Scientist: The surface this antibody Fv covers is a mostly helical face of the Bacteroidota ribosome-associated translation inhibitor RaiA, where hydrophobic side chains lie among charged ones.

The target is MDIRINPVGFSVNPVLEEFINKKFSKLEKYHDGIMSIDVTLKLEKDDHLENKLAEVHVDVKGQDVFAKKNAKTFEETVDELYDVLKRQLVRAKEKREN

The starting binder is VH: QVQLVQSGAEVKKPGASVKVSCKASGYTLSVNPMNWMRQAPGQGLEWMGWIKPYSGKTKYADKFQGRVTFTLDTSISTAYMELSRLRSDDTAVYYCAREDFRLEALAYWGQGTLVTVSS VL: DVVMTQSPLSLPVTLGQPASISCRSSQSLVDDDDDNALHWYLQKPGQSPQLLIYKASNRASGVPDRFSGSGSGTDFTLKISRVEAEDVGVYYCMQTLNGTGTFGQGTKLEIK

Colleague: Every structure and binding effect here is computed, not measured. Numbering runs sequentially along each chain.

Scientist: Take heavy-chain tyrosine 54 to glutamine and arginine 102 to histidine, with light-chain aspartate 33 to valine and lysine 55 to tyrosine. On the target, the originals respectively touch Thr73, pair with Glu18, pair with Lys26 and sit near Lys22. What happens to engagement?

Colleague: Probably far weaker, with no reliable pose. Removing two salt bridges may be responsible.

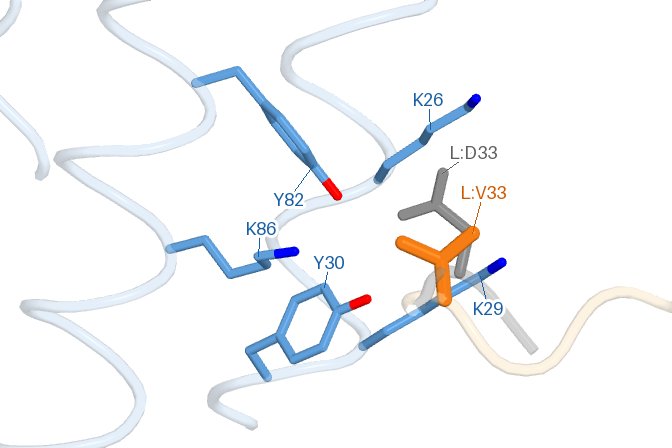
Light-chain aspartate 33 to valine is overlaid near target Lys26 and Tyr82, with the old side chain gray, the new orange and the target blue. Only one of the repeated predictions is pictured each time, with dashes for its possible hydrogen bonds; the discussion ignores those that don't recur across predictions.

Scientist: Heavy-chain valine 31 to isoleucine, phenylalanine 101 to tyrosine and arginine 102 to glutamine alter contacts with target Phe19 and Glu18. Stronger, weaker or unchanged?

Colleague: Predicted far weaker, without a dependable placement. Added bulk may crowd Phe19, and glutamine lacks arginine's charge.

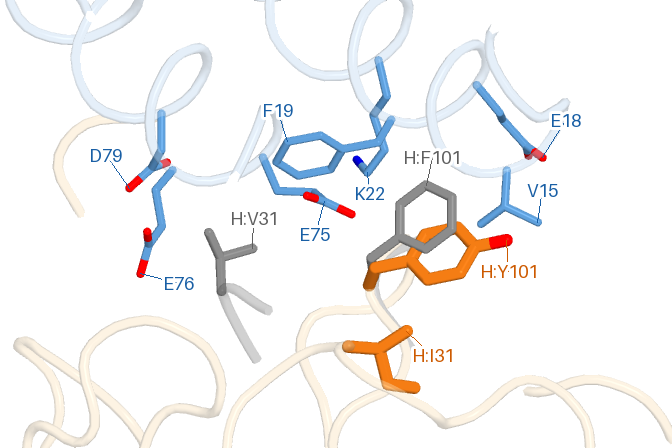
Heavy-chain swaps to Tyr101 and Ile31 are overlaid near target Phe19.

Scientist: Does heavy-chain leucine 29 to phenylalanine, with valine 31 to isoleucine and arginine 102 to tyrosine, retain less affinity? The leucine and valine touch target Phe19 and Glu75.

Colleague: Yes, much less is expected. The pose is uncertain, but the Glu18 salt bridge is again sacrificed.

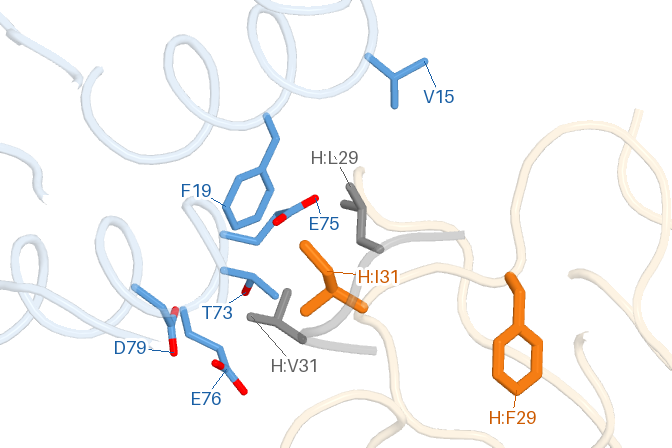
Heavy-chain swaps to Ile31 and Phe29 are overlaid near target Phe19 and Glu75.

Scientist: Should I order heavy-chain leucine 29 to phenylalanine, serine 55 to methionine and glutamate 104 to alanine, with light-chain aspartate 32 to alanine? The serine grazes target Glu76; the acids pair with target Lys22, Lys26 and Lys86.

Colleague: Predicted binding drops sharply, leaving no clear pose. Those lysines probably favor acidic partners.

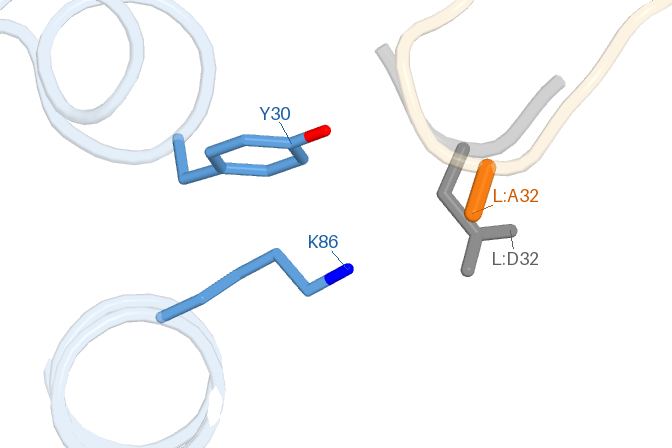
Light-chain aspartate 32 to alanine is overlaid near target Tyr30 and Lys86.

Scientist: Predict engagement for heavy-chain serine 30 to arginine and tyrosine 54 to histidine, both at target Thr73, plus light-chain aspartate 32 to tryptophan, at target Lys86.

Colleague: Probably far weaker. The geometry is unresolved, though bulky replacements for small polar residues may fit poorly.

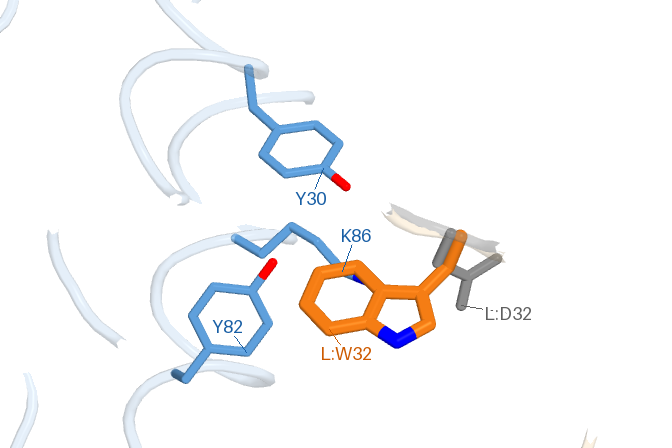
Light-chain aspartate 32 to tryptophan is overlaid near target Tyr30 and Lys86.

Scientist: Classify heavy-chain leucine 29 to histidine, serine 55 to arginine, phenylalanine 101 to valine and arginine 102 to asparagine. The phenylalanine, in CDR-H3, covers target Val15, Glu18, Phe19 and Lys22.

Colleague: A much weaker binder in the prediction, with no trustworthy pose. Valine likely covers less, and asparagine cannot form a salt bridge.

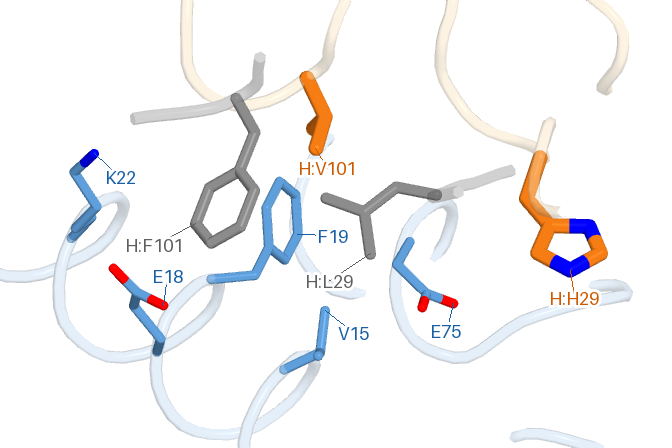
Heavy-chain swaps to Val101 and His29 appear with target Val15 and Phe19.

Scientist: Is affinity lower with heavy-chain tyrosine 27 to alanine and tyrosine 54 to lysine, plus light-chain lysine 55 to tryptophan? The tyrosines contact target Val15, Glu75 and Thr73.

Colleague: Yes, computed affinity is far lower. Lost aromatic packing might contribute, but no firm pose supports an explanation.

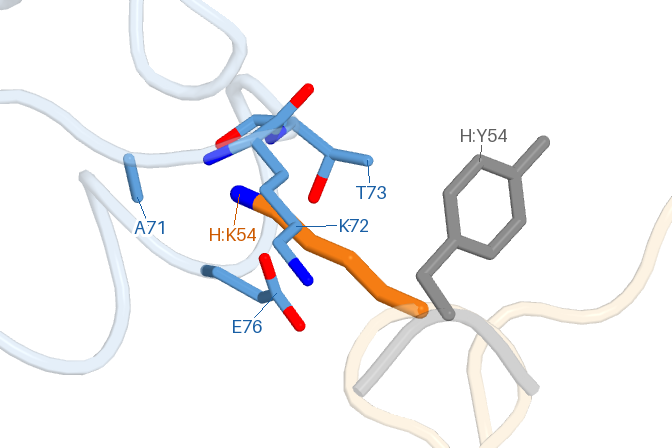
Heavy-chain tyrosine 54 to lysine is overlaid near target Thr73.

Scientist: Is heavy-chain leucine 29 to proline, with serine 30 to tyrosine and tyrosine 54 to asparagine, worth ordering? The originals touch target Phe19, Glu75 and Thr73.

Colleague: Predicted binding is about the same, so the start remains our reference. Proline keeps leucine's contacts, tyrosine rests on Thr73 without serine's hydrogen bonds, and asparagine meets target Glu76. Those bonds seem dispensable.

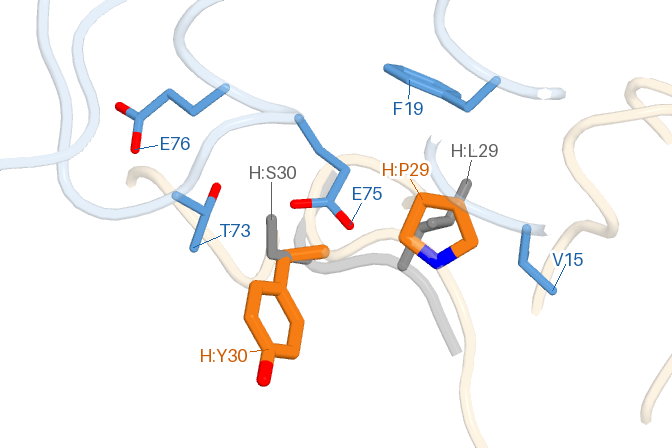
Heavy-chain swaps to Tyr30 and Pro29 appear with target Phe19 and Thr73.

Scientist: What follows from heavy-chain tyrosine 27 to histidine, valine 31 to leucine, tyrosine 54 to glutamine and arginine 102 to proline? Their target partners include Val15, Phe19, Thr73 and Glu18, respectively.

Colleague: Probably weaker engagement, with uncertain placement. Proline removes a charge and may distort CDR-H3.

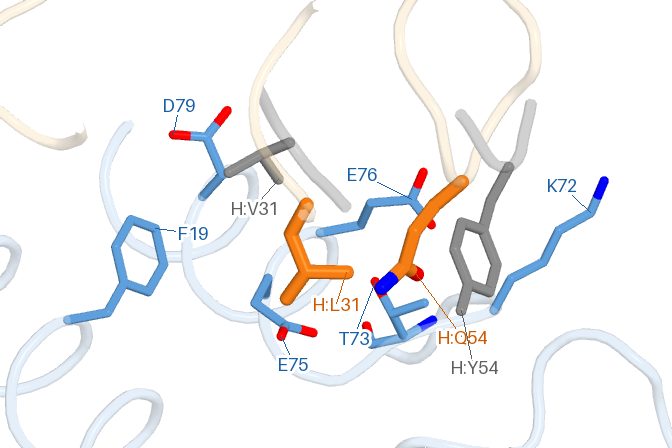
Heavy-chain swaps to Leu31 and Gln54 are overlaid near target Phe19 and Thr73.

Scientist: Sort this variant: heavy-chain leucine 29 to valine, with light-chain aspartate 33 to glutamate, leucine 97 to arginine and glycine 101 to alanine. The first two touch target Phe19 and Lys26, respectively; the others lack steady contacts.

Colleague: A stronger predicted binder, and the new reference. Glutamate keeps the salt bridge and lies against target Lys26 and Lys29, perhaps through its longer reach. Heavy-chain Val31 gains target Asp79, while heavy-chain Ser30 loses a hydrogen bond. No swap is isolated.

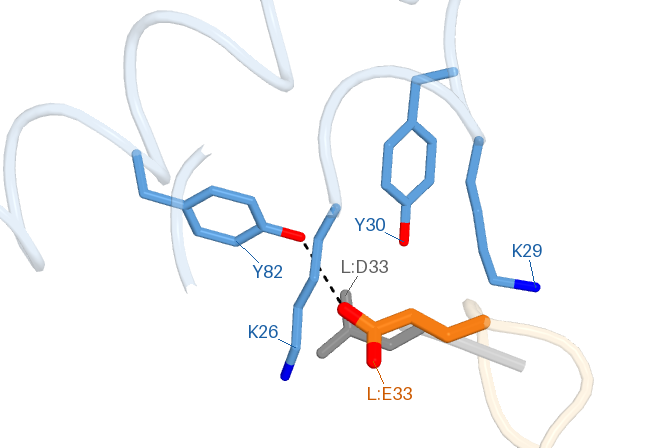
Light-chain aspartate 33 to glutamate appears with target Lys26 and Lys29.

Scientist: Does affinity fall with heavy-chain valine 29 to phenylalanine, proline 33 to threonine and leucine 103 to isoleucine? Only the valine holds target contacts, at Phe19 and Glu75.

Colleague: No, it is predicted to rise, making this the reference. None of the new residues steadily touches the target, suggesting the loops resettle. Heavy-chain Lys52 now pairs with target Asp79, while heavy-chain Val31 and Tyr54 gain target Val15 and Phe19, respectively. Heavy-chain Tyr27 and Ser30 lose contacts.

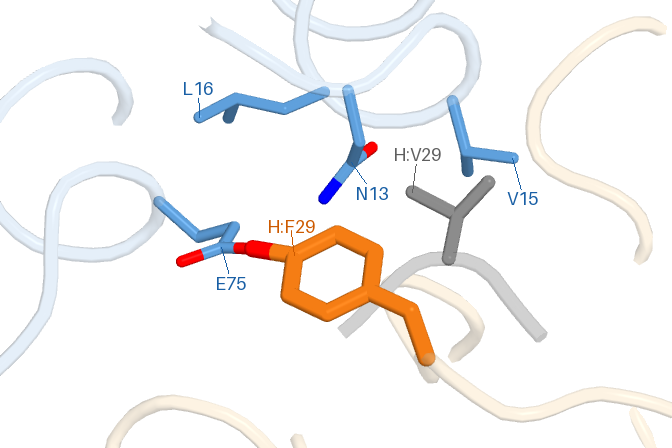
Heavy-chain valine 29 to phenylalanine is overlaid near target Val15 and Glu75.

Scientist: Would you order heavy-chain threonine 33 to arginine and lysine 52 to tyrosine, with light-chain glutamate 33 to aspartate? The lysine holds target Asp79; the glutamate touches target Lys26.

Colleague: No, modelled binding is far worse, with no settled pose. Aspartate serves in the starting design, so I suspect the heavy-chain swaps, which remove Asp79's charged partner.

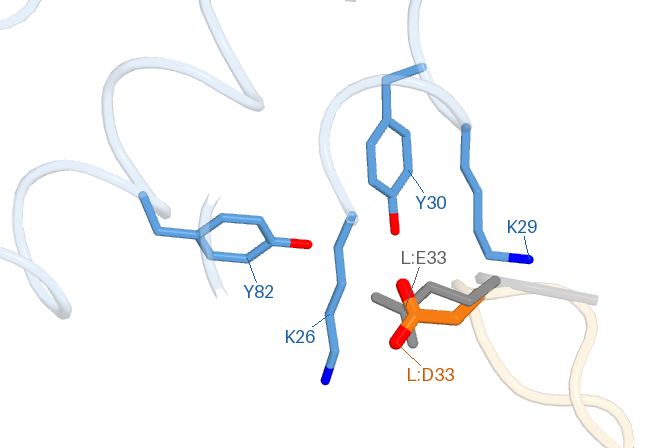
Light-chain glutamate 33 to aspartate appears with target Lys26 and Tyr82.

Scientist: Predict engagement for heavy-chain phenylalanine 29 to threonine and phenylalanine 101 to methionine, with light-chain aspartate 34 to threonine. Phe101 covers target Phe19; the aspartate brushes target Lys29.

Colleague: Probably far weaker. The binder shifts, putting methionine against target Tyr30 and Val90. The Phe101 ring may anchor the earlier pose.

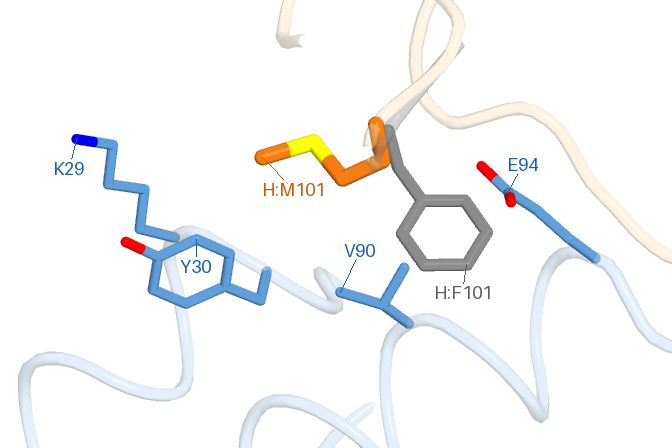
Heavy-chain phenylalanine 101 to methionine is overlaid near target Tyr30 and Val90.

Scientist: Classify heavy-chain threonine 28 to serine and phenylalanine 29 to leucine, with light-chain glutamate 33 to aspartate and alanine 37 to valine. Only the glutamate has steady contacts, including target Lys29, Tyr30 and Tyr82.

Colleague: Essentially no predicted change, so the reference stays. Aspartate keeps those partners and pairs with target Lys26, suggesting either acid fits.

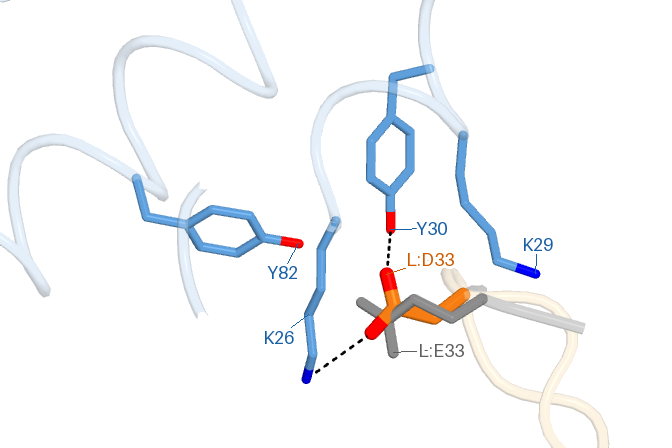
Light-chain glutamate 33 to aspartate appears with target Lys26 and Tyr30.

Scientist: Is less affinity retained with heavy-chain asparagine 32 to aspartate, plus light-chain alanine 37 to valine and alanine 101 to glycine? None consistently touches the target.

Colleague: No, it is predicted to hold more and becomes the reference. The replacements also lack steady contacts, and light-chain Glu33 loses a backbone hydrogen bond to target Lys29. The contacts don't explain this gain.

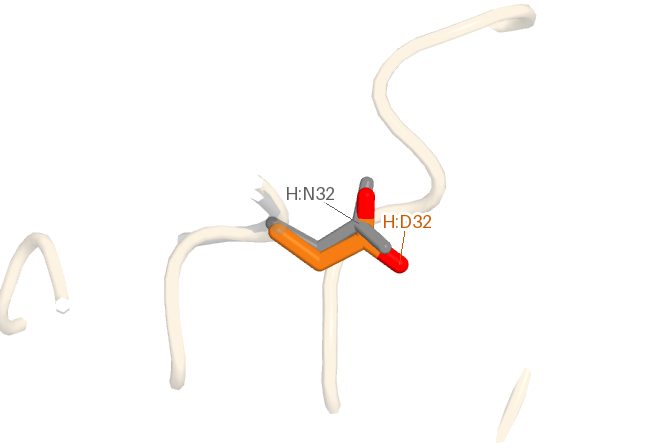
Heavy-chain asparagine 32 to aspartate appears with no target residue nearby.

Scientist: Should I order heavy-chain lysine 52 to arginine and arginine 102 to aspartate, with light-chain glutamate 33 to tryptophan? The originals pair with target Asp79, Glu18 and Lys26.

Colleague: Expected binding falls steeply, without a credible pose. Aspartate may repel Glu18, and tryptophan cannot balance Lys26's charge.

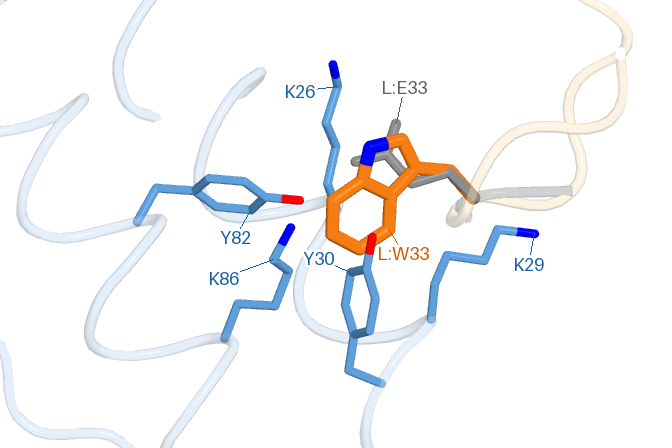
Light-chain glutamate 33 to tryptophan is overlaid near target Lys26 and Tyr30.

Scientist: What about engagement after heavy-chain valine 31 to alanine, with light-chain aspartate 32 to tyrosine and glutamate 33 to arginine? Their target partners include Phe19, Tyr30 and Lys26, respectively.

Colleague: Probably far weaker, with placement unresolved. Alanine likely loses packing, and arginine brings positive charge toward target lysines.

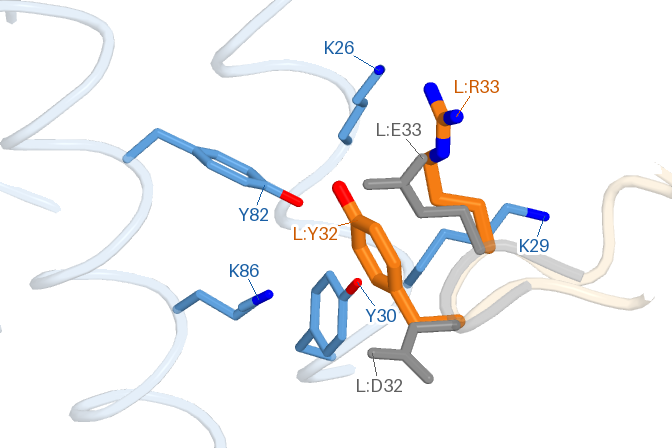
Light-chain swaps to Tyr32 and Arg33 are overlaid near target Lys26 and Tyr30.

Scientist: Which design is best overall?

Colleague: The last reference, carrying heavy-chain Phe29, Asp32, Thr33 and Ile103, and light-chain Glu33, Val37 and Arg97. Its predicted binding is far better than the start's, with moderate confidence in the interface.

Its sequence is VH: QVQLVQSGAEVKKPGASVKVSCKASGYTFSVDTMNWMRQAPGQGLEWMGWIKPYSGKTKYADKFQGRVTFTLDTSISTAYMELSRLRSDDTAVYYCAREDFRIEALAYWGQGTLVTVSS VL: DVVMTQSPLSLPVTLGQPASISCRSSQSLVDDEDDNVLHWYLQKPGQSPQLLIYKASNRASGVPDRFSGSGSGTDFTLKISRVEAEDVGVYYCMQTRNGTGTFGQGTKLEIK

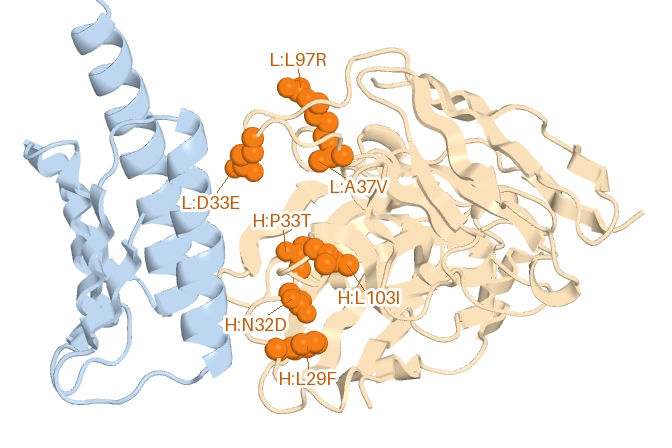
The final complex shows the target pale blue, the binder pale orange and changed side chains as orange spheres.

Scientist: What does this target want?

Colleague: The predictions favor compact, hydrophobic heavy-chain Val31 and aromatic heavy-chain Tyr54 and Phe101 around target Phe19. They also favor complementary charges: heavy-chain Lys52 and Arg102 against target Asp79 and Glu18, and acids at heavy-chain 104 and light-chain 33 against target Lys26. Heavy-chain 29 tolerates several side chains. Because the swaps come in groups, individual roles remain inferences, but the predictions argue against resizing heavy-chain Val31, replacing heavy-chain Phe101 or light-chain Asp32, and neutralizing or reversing those paired charges.